# Designing a minibinder against a PilZ domain

An exposed β-strand poses a particular chemical problem. Its backbone offers hydrogen bonds, but a partner must also accommodate the charged and hydrophobic side chains that alternate along it. Our target, a PilZ domain-containing protein from Spirochaetia, presents such a strand, flanked by loops, to a 94-residue minibinder.

Target sequence: MSQEQRKHPRFPFKRTLTIFAESPQLRKTIEYDATGINLSRGGILLESRADFAEGTRCTLTFHDSQEEKVTRTGLIRRVEAAPGMQPSEAMLLYGIEFDETMSEDALKTMVGAPG

Starting binder: MAILVKLGDNYVLNVFEDLDDDTARATTVPMTKKQAELFKKHAEKLQKSDGEADFTMKIGDYTLTIKSDGKDKSATLKKGKTVIKVKGFMVANN

Predicted structure:
């Protein structure tokens, strides 16, 4: 999500969501809770205590501003420790690139009127 | 299974609750370094125990109990009315 010249505007997206992906070590698909930070048409920045590596394909489940379930797939592009964040939260930042760019209408529905 | 892991410079307890044969849900509980050391000490002691023993600690709003019943190892994570019981506990090493 972080390019020097952003192609798509980012909007605050501070809602809980679910990220899941295969864990080769556990030989299962593992579902983790996550919290959004910002959302664009091209991807999402989120925080989670998940233990996924960069390059992992994932599925995200959100609820839009009208509480409708939305599922998107993507690729974990970056996993970073949150600089200057509270260490007791043990959070990692995940930059995820969507497989398909979100339409403007879909984005408005996701970040529309606060719930 | 309850697994203590290190995430970056921090520690978390992952409590994996099976949903079906192919999927599990993780509940993640952050730990301070002192809490992680305490969990590690008691988890290792209980893993080698032949008898019945348990250990309980608070982690934020959660209460964690790990138990050994000879051959059976288990963990229970509680927060308010929520109770998550899983088989097994361990400390993950790289």
């Amino acid at each position: 999500m972080s390019q020097e010249q952003r192609k798509h505007p980012r909007f605050p997206f501070k809602r809980t969501l679910t990220i899941f992906a295969e864990s080769p070590q556990l030989r299962k698909t593992i579902e983790y809770d996550a919290t959004g930070i910002n959302l664009s048409r091209g991807g999402i920045l989120l925080e989670s205590r998940a233990d996924f590596a960069e390059g992992t394909r994932c599925t995200l489940t959100f609820h839009d501003s009208q509480e409708e379930k939305v599922t998107r797939t993507g690729l974990i592009r970056r996993v970073e420790a949150a600089p200057g964040m509270q260490p007791s939260e043990a959070m990692l930042l995940y930059g995820i690139e969507f497989d398909e760019t979100m339409s403007e209408d879909a984005l408005k529905t996701m970040v529309g009127a606060p719930g | 299974m309850a697994i203590l892991v290190k995430l970056g410079d921090n520690y978390v307890l992952n409590v994996f609750e099976d949903l079906d044969d192919d999927t599990a849900r993780a509940t993640t509980v952050p730990m301070t370094k002192k809490q992680a050391e305490l969990f590690k000490k008691h988890a290792e002691k209980l893993q080698k125990s032949d008898g019945e023993a348990d250990f309980t600690m608070k982690i934020g709003d959660y209460t964690l109990t790990i138990k050994s019943d000879g051959k059976d190892k288990s963990a229970t994570l509680k927060k308010g009315k929520t109770v998550i019981k899983v088989k097994g506990f361990m400390v993950a090493n790289n």

All structures and changes in binding described here come from computation, and none has been observed experimentally.

Target residues are always labelled as such; all others belong to the binder. Initially, the binder's third strand pairs with the backbone of target Thr29 and Glu31. Phe16 lies against target Leu26, Ile30 and Tyr32, while Leu7, Val12, Thr28 and Pro30 gather around target Arg49. Each mutant is compared with the parent sequence, meaning the best design so far.

## 1. Leu7Ala + Pro30Ile

This mutant scores far below the parent sequence. Leu7, on the first strand, rests against target Arg49, Asp51 and Leu92, and Pro30, on the third, against target Arg49 and Ser88. Shrinking one and reshaping the other may disrupt their shared site, but the mutant has no reliable docked structure to check.

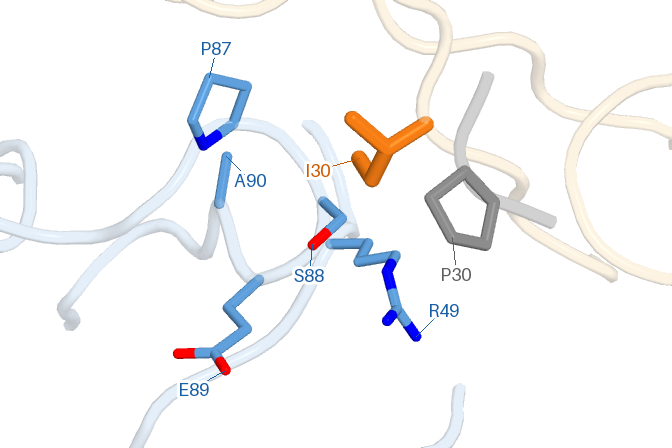
Pro30Ile near target Arg49 and the Pro87–Ala90 loop, with the old side chain gray, the new one orange and target residues blue. In every panel, a dashed line is a polar contact in that particular model; the discussion ignores those that don't recur across predictions.

## 2. Ala26Ile

Ala26Ile brings a large predicted loss. Ala26 hydrogen-bonds through its backbone to target Glu31, and its methyl group meets target Tyr32. Isoleucine generally suits strands, so crowding is the likelier problem, although the mutant cannot be placed with confidence.

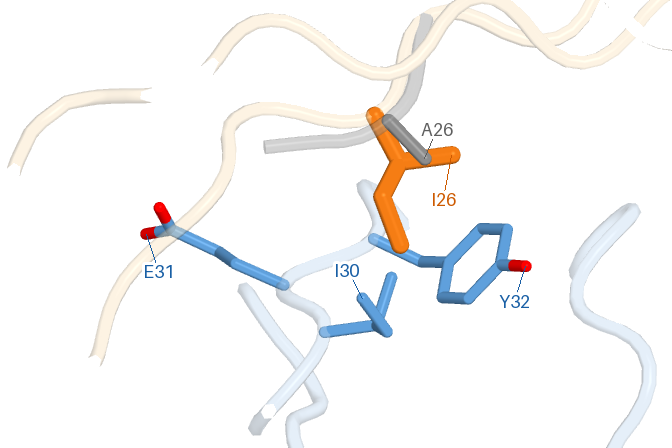
Ala26Ile laid onto the parent's pose beside target Ile30, Glu31 and Tyr32.

## 3. Ile3Val + Asn10Val + Asp21Gly

The combination is predicted to bind much more weakly, and its position on the target becomes uncertain. In the parent, Ile3 grazes target Leu26, Asn10 lies against target Pro87 and Ala90, and the loop residue Asp21 makes a backbone hydrogen bond to target Lys28. The changes are scattered, so we cannot assign blame.

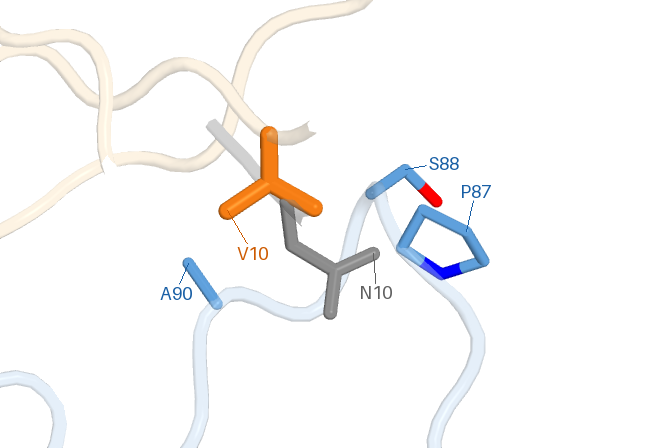
Asn10Val beside target Pro87, Ser88 and Ala90.

## 4. Arg25Gly

Arg25Gly is predicted to be severely damaging. Arg25 projects from the pairing strand to form a salt bridge with target Glu31. Glycine removes the charge and makes the backbone more flexible, and either effect could explain why no convincing complex emerges.

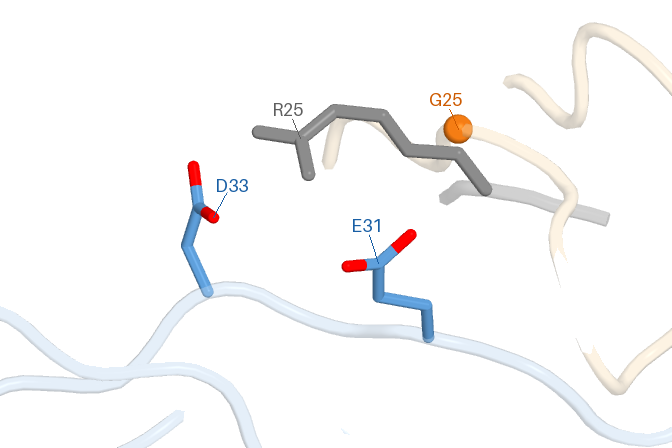
Arg25Gly superimposed on the parent's pose near target Glu31 and Asp33.

## 5. Gly8Ala

Gly8Ala comes out ahead in the prediction. Gly8, in the loop after the first strand, has no consistent target contact, whereas alanine brushes target Ala81 and Leu92. Such light contact is an incomplete explanation; the methyl group may also restrain the loop beside Leu7. Ala8 joins the parent sequence.

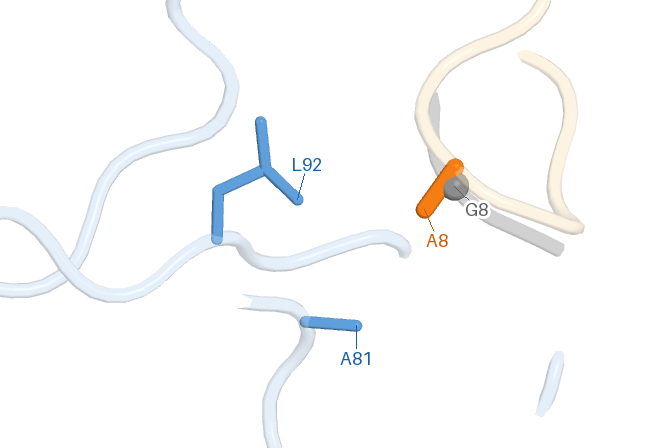
Gly8Ala with target Ala81 and Leu92.

## 6. Thr28Gln + Leu38Glu + Met90Arg

Together these give a predicted gain. Gln28 keeps threonine's packing against target Tyr32 and Arg49 and adds a hydrogen bond to that arginine's backbone, plausibly because its amide reaches farther. Positions 38, in the helix, and 90, in the eighth strand, make no persistent target contact before or after. Asn10 loses touch with target Pro87.

Gln28 is the most visible explanation, but it is not tested alone. All three mutations are carried forward.

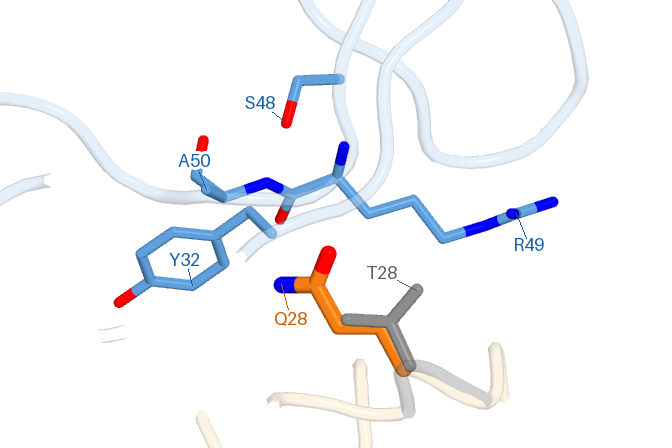
Thr28Gln among target Tyr32, Ser48, Arg49 and Ala50.

## 7. Asn14Asp + Gln28Asn + Ile66Leu

This trio falls far behind the parent in the prediction. Only Gln28 has steady target contacts to lose. Asparagine carries the same amide on a chain one carbon shorter and may not reach the backbone of target Arg49. Without a trustworthy pose this remains an inference, and the other mutations could affect the fold.

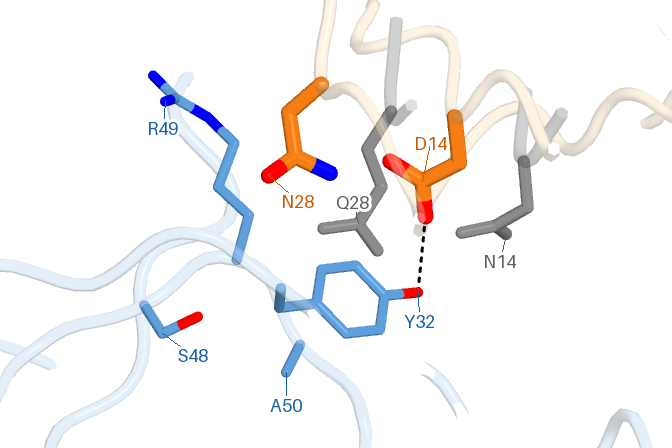
Gln28Asn and Asn14Asp, shown with target Tyr32, Ser48, Arg49 and Ala50.

## 8. Leu19His + Thr23Ser + Arg25Asn

Predicted binding is much weaker here, with no well-defined docking arrangement. In the parent, Leu19 only skims target Glu31, and Thr23 lightly touches target Lys28 and Thr29. Neutral asparagine cannot reproduce the salt bridge from Arg25 to target Glu31. That agrees with Arg25Gly, though the accompanying mutations may contribute.

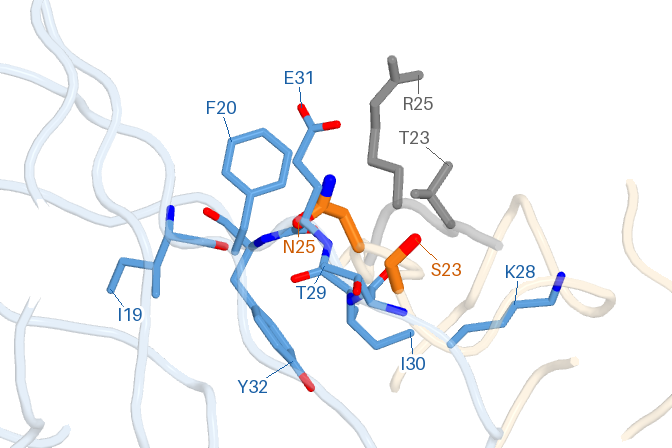
Arg25Asn and Thr23Ser laid onto the parent's pose, with target residues including Lys28, Thr29 and Glu31.

## 9. Phe16Ala + Asp22Glu + Gln28Asn

The predicted loss is large, and the binding geometry is unresolved. Alanine strips away the second-strand ring that covers target Leu26, Ile30 and Tyr32. Asp22Glu alters a residue whose backbone pairs with target Thr29, and Gln28Asn again shortens the amide side chain. Losing hydrophobic burial is an obvious suspect, but these effects cannot be separated.

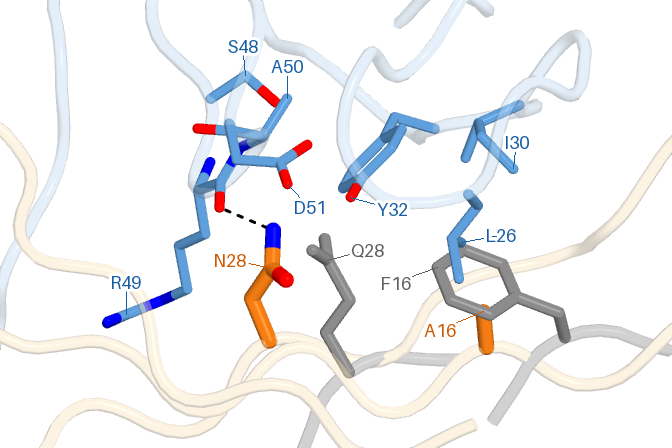
Gln28Asn and Phe16Ala, with target residues including Leu26, Ile30, Tyr32 and Arg49.

## 10. Leu19Lys + Asp22Gly

This pair is predicted to bind more tightly. Lys19, on the second strand, turns leucine's marginal contact with target Glu31 into a salt bridge. Gly22 gives up the backbone pairing with target Thr29 and only grazes target Lys28, to which Asp20 and Asp21 lose their backbone hydrogen bonds. Meanwhile, Ile3 settles against target Gln25 and Leu26, and Val5 against target Gln25.

The new charge pair and packing apparently outweigh the lost hydrogen bonds, although neither mutation can take sole credit. Both enter the parent sequence.

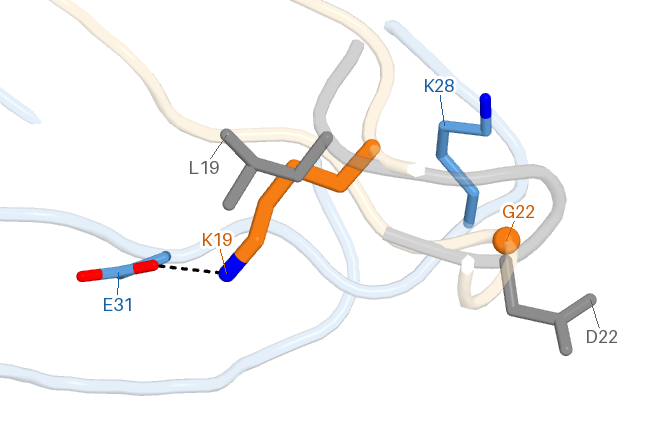
Asp22Gly and Leu19Lys near target Lys28 and Glu31.

## 11. Lys81Asp

Lys81Asp is predicted to be tolerated, with essentially no change. Neither residue engages the target from this loop, which probably explains why reversing the charge matters so little. The parent keeps Lys81.

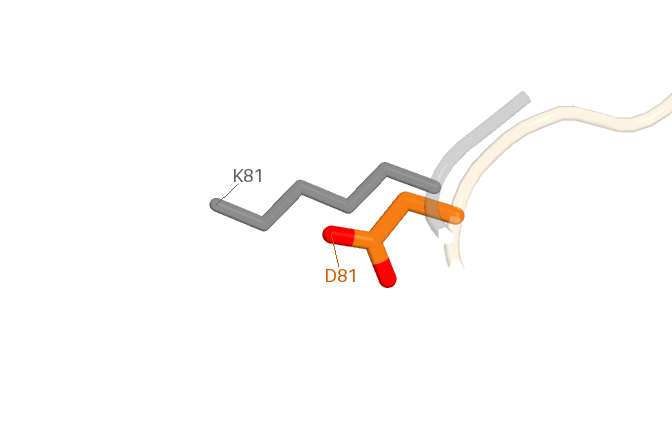
Lys81Asp, with no target residue close enough to draw.

## 12. Leu7Met + Pro30Ser

The double mutant scores far below the parent. Met7 retains leucine's contacts with target Arg49, Asp51 and Leu92 but loses the one with target Met91. Ser30 hydrogen-bonds to target Arg49, replacing proline's packing against that residue and target Ala90. A new hydrogen bond does not guarantee improvement: close nonpolar fit seems more valuable here.

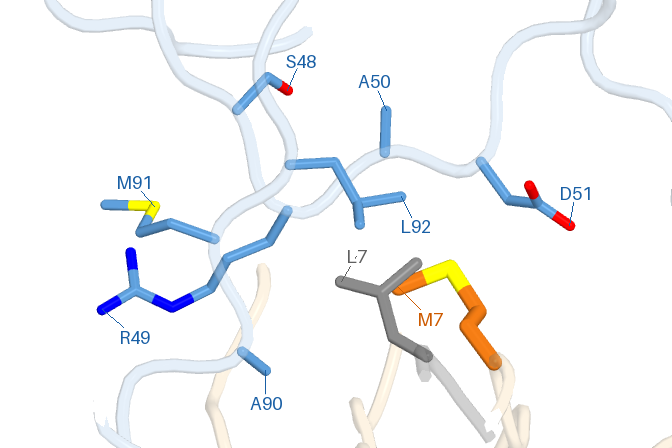
Leu7Met among target residues including Arg49, Asp51, Met91 and Leu92.

## 13. Lys34Glu + Glu52Lys

These opposite charge reversals come out about level with the parent in the prediction. Position 34 is in the helix and position 52 in the fourth strand, and neither holds a target contact with either side chain. They are not retained.

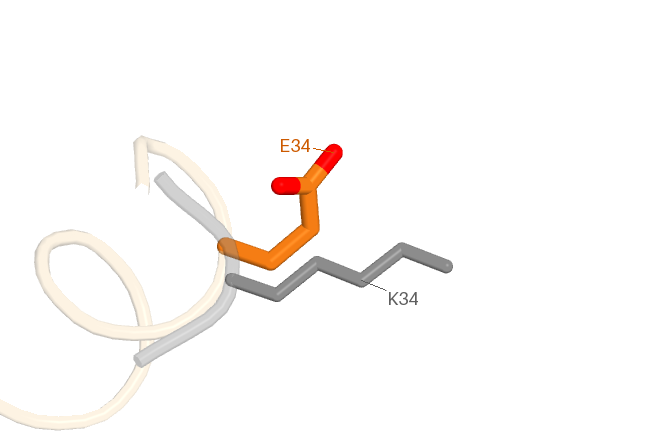
Lys34Glu, with no target residue within drawing range.

## 14. Val5His + Leu7Tyr

The pair is predicted to be strongly damaging. His5 loses valine's contact with target Gln25. Tyr7 still meets target Asp51, but no longer target Arg49, Met91 or Leu92. Farther away, Ile3 separates from target Gln25 and Leu26, and Phe16 from target Tyr32. The bulkier rings may displace the first strand and disturb packing across the sheet.

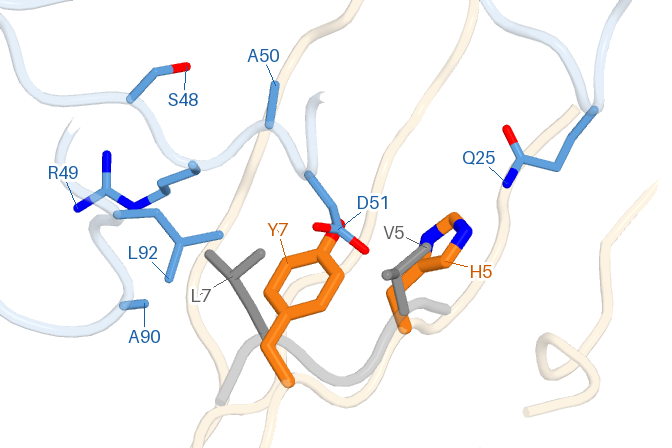
Leu7Tyr and Val5His, with target residues including Gln25, Arg49, Asp51 and Leu92.

## 15. Met31Leu + Glu52Lys

Predicted binding is about unchanged. Neither loop position 31 nor strand position 52 makes lasting contact with the target, before or after. Pro30 loses its contact with target Ala90, suggesting that this particular contact is dispensable. The parent stays as it is.

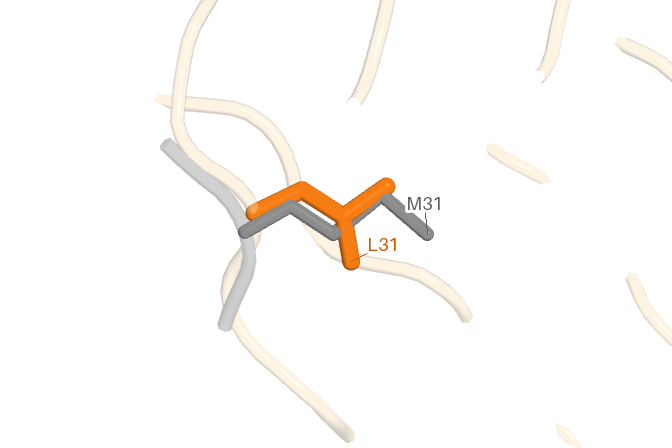
Met31Leu, with no target residue near enough to show.

## 16. Asp69Glu

Asp69Glu scores about the same as the parent and is not adopted. It lengthens a fifth-strand side chain while preserving its charge, and neither version has a regular partner on the target.

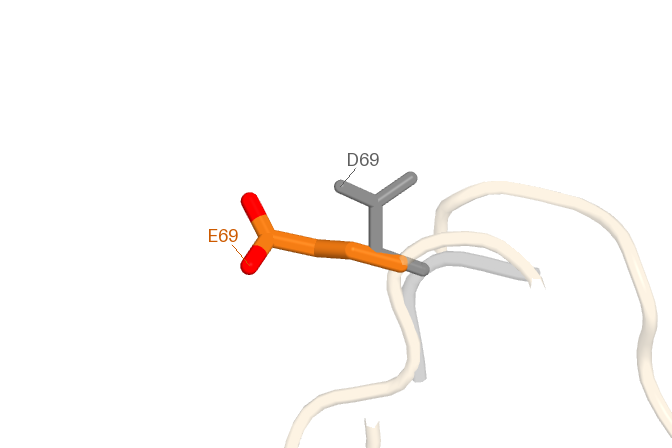
Asp69Glu, with no target residue close enough to include.

## 17. Pro30Arg

On its own, Pro30Arg produces a large predicted loss. Arginine lies against target Glu89 and Ala90 but abandons proline's contact with target Arg49, and Leu7 loses target Met91. Charge repulsion is possible, but the mutants carrying neutral isoleucine or serine here also fare badly, albeit with second mutations. A preference for proline's compact, rigid ring would fit all three.

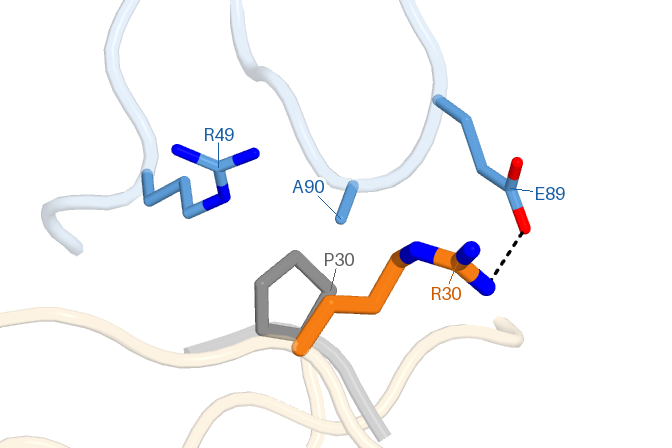
Pro30Arg beside target Arg49, Glu89 and Ala90.

## 18. Ala26Met

Ala26Met is predicted to bind far more weakly, and no dependable pose is found. Flexible methionine thus fails where branched isoleucine does. Size is the likely common cause: a larger side chain against target Tyr32 may prevent the backbone from pairing with target Glu31.

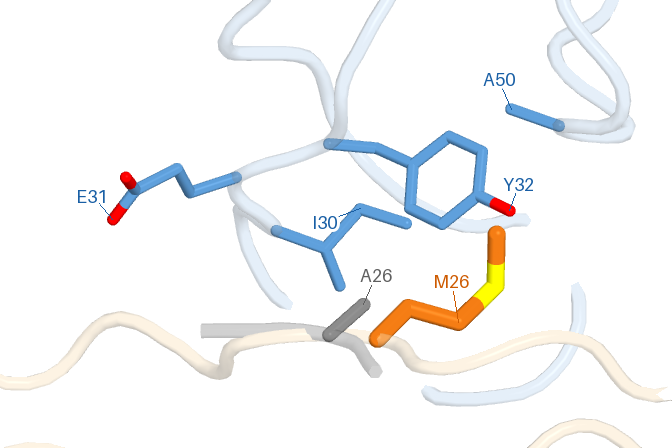
Ala26Met overlaid on the parent's pose near target Ile30, Glu31, Tyr32 and Ala50.

## The resulting design

The best design is mutant 10, which carries Gly8Ala + Leu19Lys + Asp22Gly + Thr28Gln + Leu38Glu + Met90Arg. It comes out far ahead of the start in the prediction, with a confidently modelled interface. In this complex, Arg25 forms salt bridges with both target Glu31 and Asp33, and Arg90 now hydrogen-bonds to the backbone of target Gln25.

Final binder: MAILVKLADNYVLNVFEDKDDGTARATQVPMTKKQAEEFKKHAEKLQKSDGEADFTMKIGDYTLTIKSDGKDKSATLKKGKTVIKVKGFRVANN

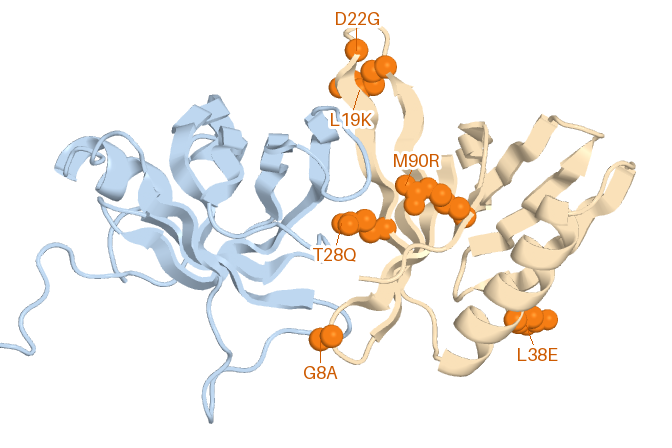
The final complex, with the target pale blue, the binder pale orange and side chains that differ from the start as orange spheres.

## What this target wants

The predictions favor a strand that pairs with target Thr29 and Glu31 through Ala24 and Ala26, with position 26 kept small. Around it they favor complementary charges: Arg25 and Lys19 toward target Glu31, and Asp18 toward target Lys28, although Asp18 is never varied.

They also favor closely fitted packing on either side. Phe16 covers target Leu26, Ile30 and Tyr32, while Ile3 and Val5 meet the target's Gln25 loop. Leu7, Val12 and Pro30 surround target Arg49, whose backbone Gln28 can reach, and alanine is preferred to glycine at position 8. Support for residues 3, 5, 7, 16, 19 and 28 comes from contacts and combined mutations, so their individual contributions are less certain.

The predictions argue against enlarging Ala26, removing the charge of Arg25, replacing Pro30 or Leu7, and shortening Phe16 or Gln28. The substitutions tried at positions 31, 34, 52, 69 and 81, which lack steady target contacts, offer no clear predicted benefit.